Antibody Fv design against Aphanomyces protein Aste57867_16043

The binder covered a mostly helical surface of Aste57867_16043, a protein from Aphanomyces. Glutamates and arginines lay across this face alongside nonpolar and aromatic side chains, offering partners for hydrogen bonds, salt bridges and hydrophobic packing.

Target sequence, possibly one domain of the protein: MLYREAAALVEDAAAYESRGEYERAAETFILAASGLESATDSEPDPKIQQLLRIKAREVESWGVNLYAWLEQGQPGTVPVRRAGSVLVVAETH

Starting Fv: VH: EVQLQQSGPELVKPGASVKISCKASGYDFWGYNINWMKQSPEKSLEWIGEIYPSDGITTDNQKFKAKATLTVDKSSSTAYMQLKSLTSEDSAVYYCARGRGIYWGQGTSVTVSS VL: DIVLTQSPASLAVSLGQRATISCRASESLRLGSLQLLQWYQQKPGQPPKVLIYAASNPASGVPARFSGSGSGTDFSLNIHPVEEDDIAMYFCQQLLGNKRTFGGGTKLEIK

Computed backbone of the complex, before any changes:
């Protein structure tokens, strides 16, 4: 999966979450994280590769937290995403 | 309380169609996908497909693409599965489930006999 | 398609002993840190009930005697100690792709 495709999935997942579509958000965050991992594997610059890996783990944690919450029957309130380092990758094309 | 109430048992002839309903309550219907499963008399489970009520997008198991059509009616909080061109091989219990399967309907028995 | 092979198809275990059910996938079910395999219990006349999600996490209200383990292609459900209430069918399911598949099922009986 290309970085651009994975980044679009992160945006889609965030939109699903904001609308209360938590099942679809969780699935889409997890898929996006897998895509970021794939983009990390093909990235030749080790500085960019490390930033992508950090972002991939962050996005994965967002999906995992929603998934766990859903599978436990949605106890309490929806998990709040913690803002970490935000990787802003300029469009290179 | 989240509930998925399915329509009652169906006894039908070969070649007919049936439409199974799955009425949701206790949550925001538009916010969660509905999955459909077939359980044969030998108890094997097969996933038929899923539908997202928010936009009607489906993901279908290729095996069932010609057999099953998934739809939703947001105004009634109801998901539907239509099975067409029924044969004895379609005799099974059919389930709807919300999301990854924490909530299931009670099942709908479909019996195809001549 | 990802094929899940459950074994055994039928298992008889004495009360208080350990039951182990295997699920083998035709390809890895790993997605990041997750193992996208789910275990279900189904009692006669009832829909399936989730026991274990993401290979090893018990669902809400599931007794501690149920545990899941494994990664990649090889997964197990363990029941210890086996109780009479555990007489049921057990299924694994993969949730990795856009197509979800189930194992063939395992019938647990008390001998």

Every structure here, and every gain, loss or tie, was estimated by computation and not measured. Numbering runs sequentially along each chain, without an antibody scheme. Binder residues are marked heavy-chain or light-chain. Each round was made from, and compared with, the parent sequence, meaning the best design up to that point.

Round 1. The light-chain mutation S to N at position 33, in CDR-L1, scored below the parent sequence. Serine had hydrogen-bonded to target E60 through both its backbone and its hydroxyl, whereas asparagine kept only the backbone bond. The longer amide probably could not meet the carboxylate as the hydroxyl had, and serine stayed.

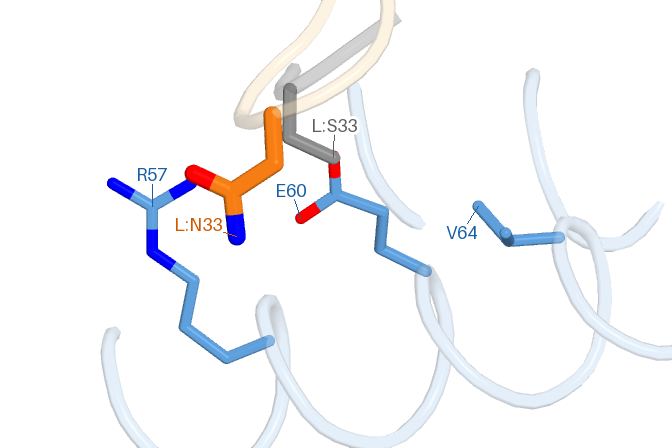
Light-chain S to N at position 33, with the old side chain in gray, the new one in orange and target R57, E60 and V64 in blue. Each close-up shows one of several predicted models, with close polar atoms joined by dashes; the discussion ignores those that don't recur across predictions.

Round 2. Changing Y to R at position 32 of the heavy chain, in CDR-H1, gave a design that ranked far worse and was dropped. Tyrosine had formed a hydrogen bond with target Q74. The arginine variant could not be placed reliably on the target, so there were no new contacts to explain the result.

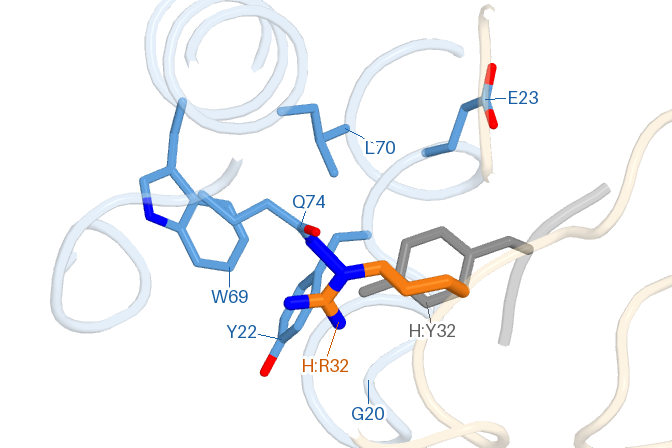
Heavy-chain Y to R at position 32, shown with target residues including E23, L70 and Q74.

Round 3. With heavy-chain G to S at position 31, also in CDR-H1, the design ranked better and became the parent sequence. Glycine had only grazed target G20, E21 and Y22. Serine made a backbone-to-backbone hydrogen bond with target E23 and a side-chain bond to Q74. Its neighbours adjusted too: heavy-chain Y32 now lay against target L70 and bonded to its backbone, and the backbone of heavy-chain N33 bonded to target E23. Heavy-chain Y32 and R98 gave up their bonds to target Q74, and heavy-chain W30 lost its packing with target R19. Replacing a flexible glycine may have settled the loop into a better arrangement.

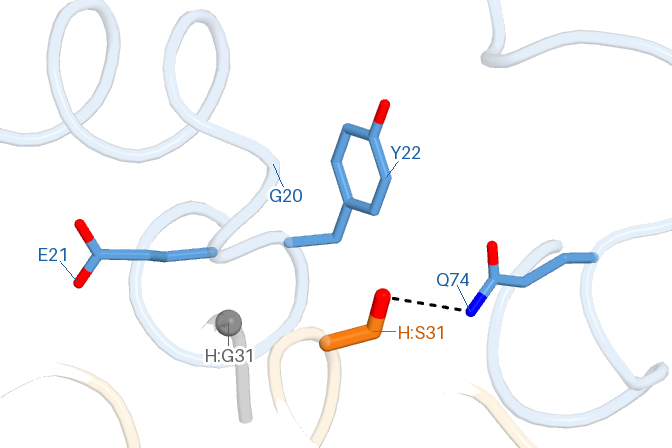
Heavy-chain G to S at position 31, with target G20, E21, Y22 and Q74.

Round 4. Heavy-chain Y to A at position 52, in CDR-H2, ranked worse and was not kept. Tyrosine had rested against target R24 and E27 and hydrogen-bonded to E27, while alanine reached only R24. Losing both the ring's surface and its hydroxyl beside the glutamate was the likely cost.

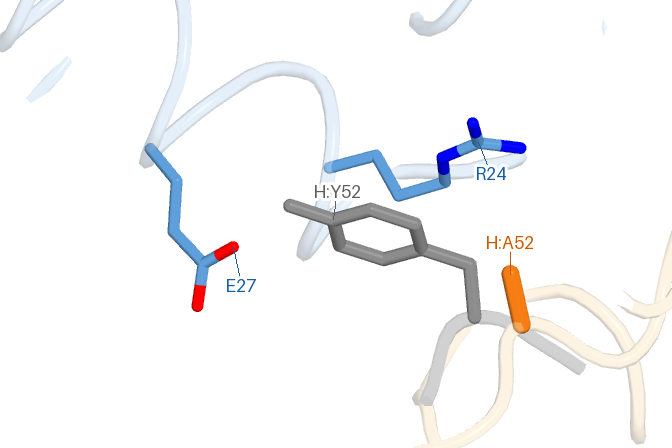
Heavy-chain Y to A at position 52, with target R24 and E27.

Round 5. In CDR-L1, light-chain G to V at position 32 scored above the parent sequence and was carried forward. Glycine had offered a backbone hydrogen bond to target E37. Valine instead nestled among target A33, E37, A56, R57 and E60, and light-chain L34 gained a backbone bond to target E60. The branched side chain appeared to fill a space lined by alanine methyls and the carbon stems of charged residues, which can make good partners for a nonpolar group.

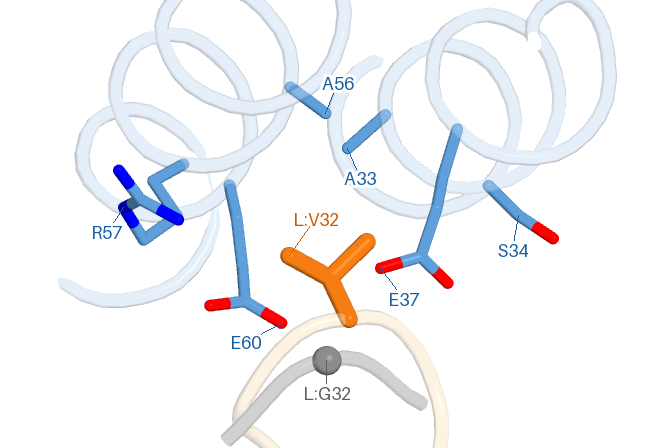
Light-chain G to V at position 32, with target A33, S34, E37, A56, R57 and E60.

Round 6. Two heavy-chain mutations, Y to T at position 32 and D to N at position 55, together scored far below the parent sequence and were discarded. Threonine touched target E23 and L70 but lacked tyrosine's hydrogen bond to the L70 backbone and its packing with Q74. In CDR-H2, neutral asparagine only brushed target R24, where aspartate had formed a salt bridge. Either change could have mattered, and the round did not separate them.

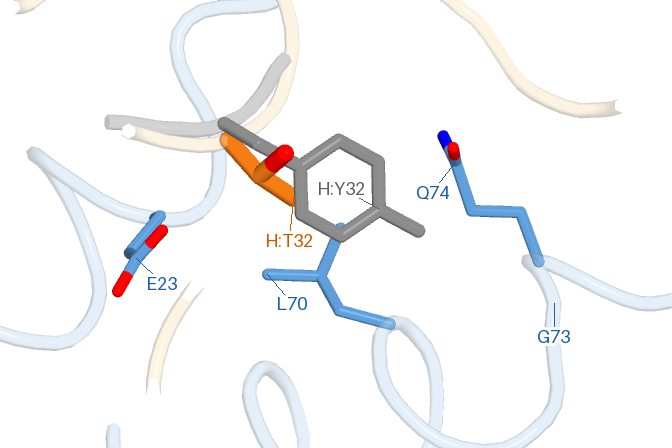
Heavy-chain Y to T at position 32, with target E23, L70, G73 and Q74.

Round 7. Heavy-chain W to I at position 30, paired with light-chain R to K at position 100, ranked better, and both entered the parent sequence. In CDR-H1, tryptophan had made only glancing contact with target G20 and E21, and isoleucine was similarly marginal near these and R19. In CDR-L3, arginine's salt bridge to target E27 disappeared, and lysine found no lasting partner. The contacts did not explain the gain, and neither mutation could be credited alone.

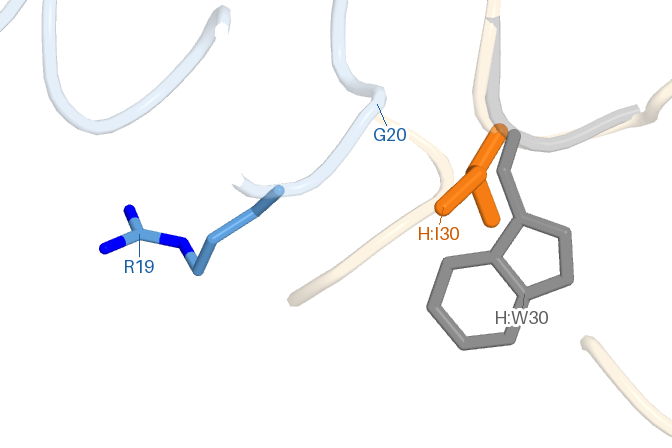
Heavy-chain W to I at position 30, with target R19 and G20.

Round 8. In CDR-H2, heavy-chain Y to H at position 52 and I to D at position 57 scored about level with the parent sequence, which was retained. Histidine stayed against target R24 but lost tyrosine's packing and hydrogen bond with E27. Aspartate formed a salt bridge with target R24, which isoleucine had scarcely reached. The new charge pair may have offset the loss.

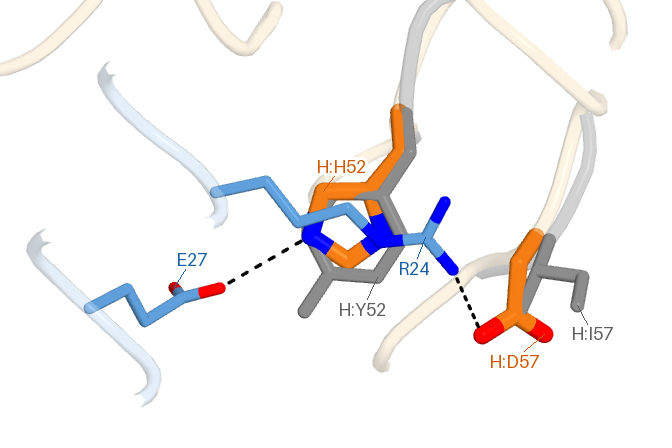
Heavy-chain Y to H at position 52 and I to D at position 57, with target R24 and E27.

Round 9. Light-chain S to R at position 33 left the ranking essentially unchanged and was not adopted. Arginine kept the backbone bond to target E60, replaced the hydroxyl's bond with a salt bridge, and hydrogen-bonded to target S61 and the R57 backbone. It also lay against R57, bringing positive charges together, which may have cancelled the benefit. Unlike asparagine, both serine and arginine engaged target E60 with their side chains, a possible reason that they fared alike.

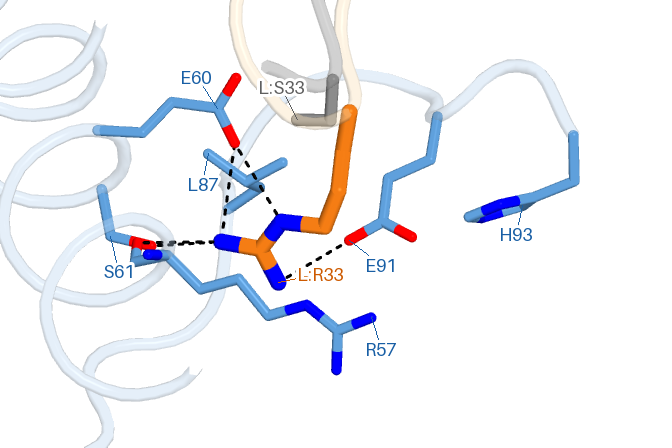
Light-chain S to R at position 33, with target residues including R57, E60 and S61.

Round 10. The combination of heavy-chain D to R at position 55 and light-chain L to Y at position 34 ranked worse, so neither was kept. The charge reversal removed the salt bridge to target R24 and set arginine near the similarly charged target R19. Heavy-chain S54 also lost its hydrogen bonds to target E21 and R24. In CDR-L1, tyrosine preserved leucine's contacts with target E60 and V64 but not I30. Both charge mismatch and poorer packing were plausible causes.

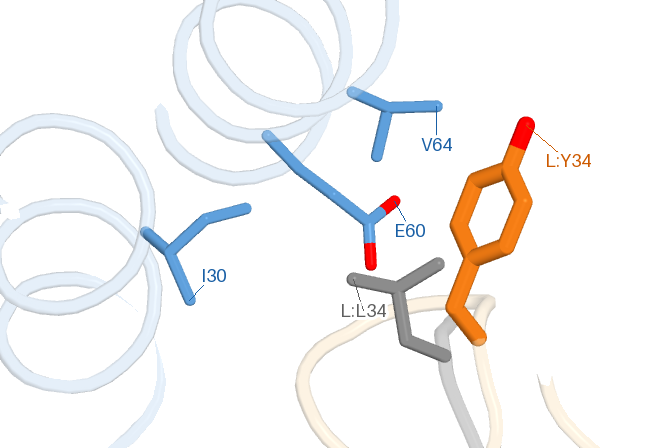
Light-chain L to Y at position 34, with target I30, E60 and V64.

Round 11. A design carrying heavy-chain Y to L at position 32 and light-chain A to G at position 59 scored below the parent sequence and was set aside. Leucine sat against target E23 and L70 but had no hydroxyl for the L70 backbone. In CDR-L2, glycine lost alanine's faint contact with target E71, and light-chain S60 lost its backbone bond to that residue. A new salt bridge from heavy-chain R100 to target E71 and a backbone bond from heavy-chain S31 to target Y22 apparently did not compensate.

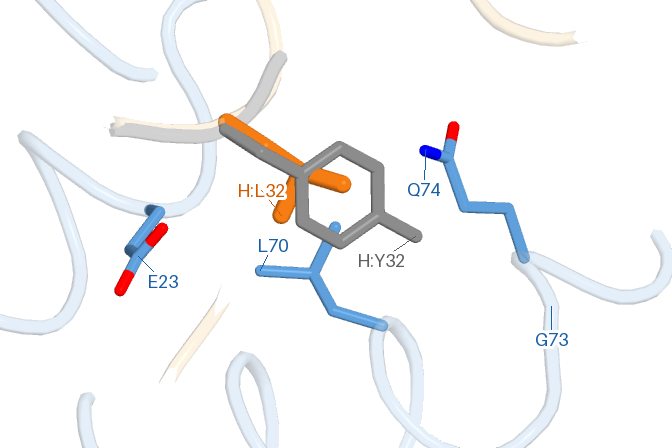
Heavy-chain Y to L at position 32, with target E23, L70, G73 and Q74.

Round 12. Heavy-chain N to S at position 33 with light-chain L to R at position 34 ranked far worse, leaving the parent sequence in place. Serine kept the backbone bond to target E23 and traded packing there for a side-chain hydrogen bond. Arginine still met target E60 and V64 but, like tyrosine earlier, lost I30. Elsewhere, heavy-chain Y52, S54 and I102 loosened their contacts with target E27, R24 and E71, respectively. A charge may have suited the nonpolar patch poorly, though its effect was not isolated.

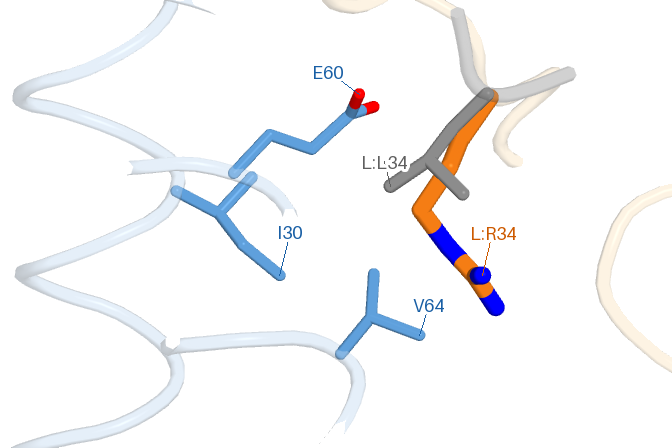
Light-chain L to R at position 34, with target I30, E60 and V64.

Round 13. The light-chain framework mutation Y to P at position 53 roughly tied with the parent sequence, so tyrosine remained. Tyrosine had leaned on target E71, whereas proline made no consistent contact, and the backbone bond from light-chain S60 to target E71 also vanished. These contacts seemed to contribute little, although new packing between heavy-chain Y32 and target Q74 may have helped.

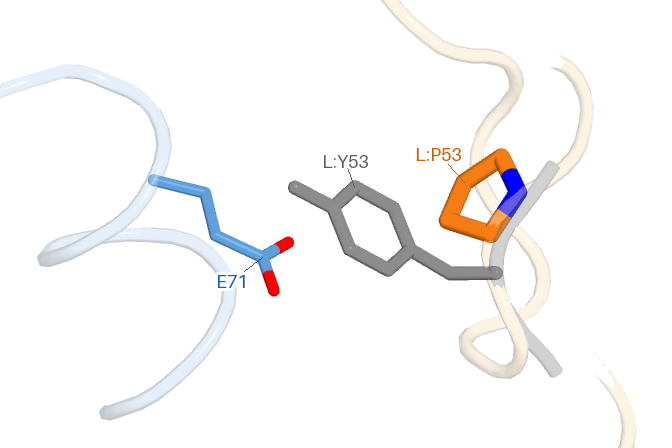
Light-chain Y to P at position 53, with target E71.

Round 14. Together, heavy-chain Y to W at position 32 and G to P at position 99 ranked worse and were dropped. Tryptophan spread across target E23, L70 and E71 without bonding to the L70 backbone, and heavy-chain S31 lost its bond to target Q74. In CDR-H3, proline pressed against target E23, which glycine had only skimmed. Added bulk seemed a poor substitute for the hydrogen bonds, but either mutation could have been responsible.

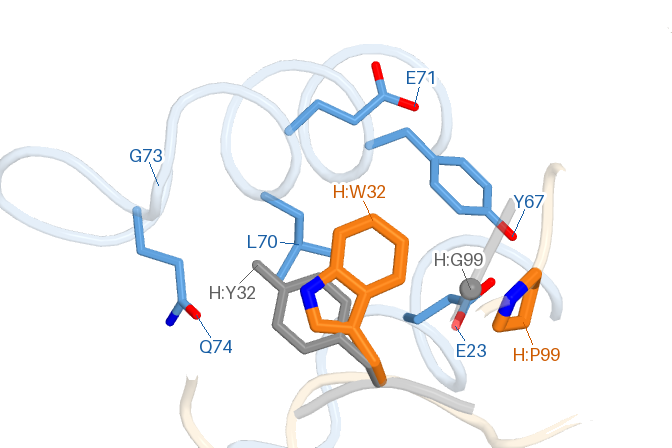
Heavy-chain Y to W at position 32 and G to P at position 99, with target residues including E23, L70, E71 and Q74.

Round 15. Light-chain R to H at position 30, in CDR-L1, scored about the same as the parent sequence and was not taken up. Arginine's salt bridge to target E37 was lost, and histidine held no stable contact. Light-chain K100 gained a salt bridge to target E27, while light-chain Y53 and S60 lost contacts with target E71. The original bridge may have been worth little, or the new one may have balanced it.

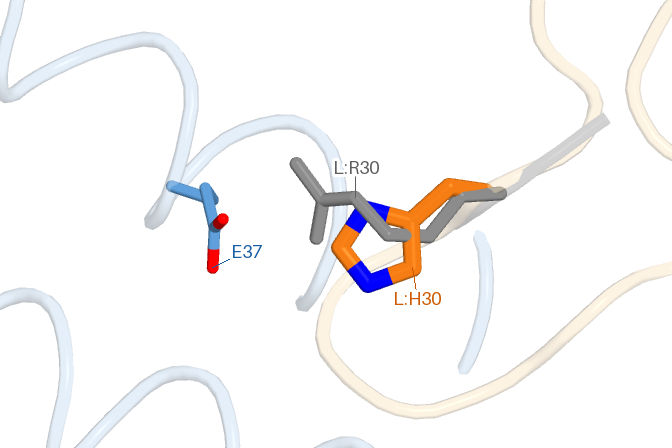
Light-chain R to H at position 30, with target E37.

The best design overall came from round 7. It carried heavy-chain W to I at position 30 and G to S at position 31, plus light-chain G to V at position 32 and R to K at position 100. It ranked far better than the start, and its interface was predicted with confidence.

Final Fv: VH: EVQLQQSGPELVKPGASVKISCKASGYDFISYNINWMKQSPEKSLEWIGEIYPSDGITTDNQKFKAKATLTVDKSSSTAYMQLKSLTSEDSAVYYCARGRGIYWGQGTSVTVSS VL: DIVLTQSPASLAVSLGQRATISCRASESLRLVSLQLLQWYQQKPGQPPKVLIYAASNPASGVPARFSGSGSGTDFSLNIHPVEEDDIAMYFCQQLLGNKKTFGGGTKLEIK

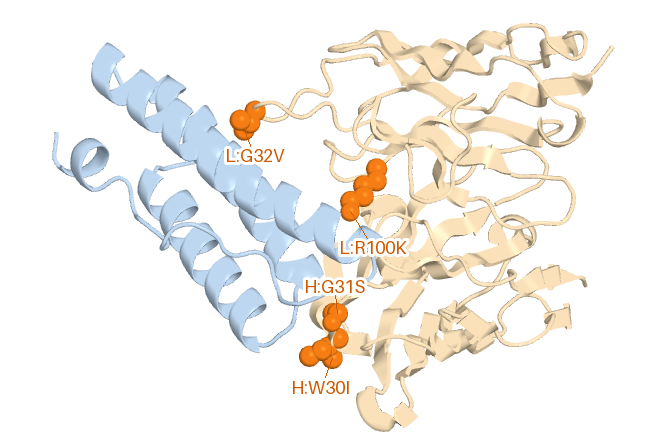
The whole final complex, with the target in pale blue, the binder in pale orange and side chains that differ from the start as orange spheres.

For this target, the predictions favored well-placed hydrogen bonds from the heavy chain and compact nonpolar packing from the light chain. The clearest gains came from replacing loop glycines: serine at heavy-chain 31, bonding to target E23 and Q74, and valine at light-chain 32, beside target A33 and A56. They also favored tyrosine at heavy-chain 32 for the target L70 backbone, tyrosine over alanine at heavy-chain 52 for target R24 and E27, and a side chain at light-chain 33 able to bond to target E60. Paired mutations gave less direct support for aspartate at heavy-chain 55, opposite target R24, and leucine at light-chain 34, over target I30 and V64. Light-chain 30 and 53 tolerated the substitutions tried. The predictions argued against replacing heavy-chain Y32 and, more tentatively, against removing the negative charge near target R24 or putting a bulky or charged residue at light-chain 34.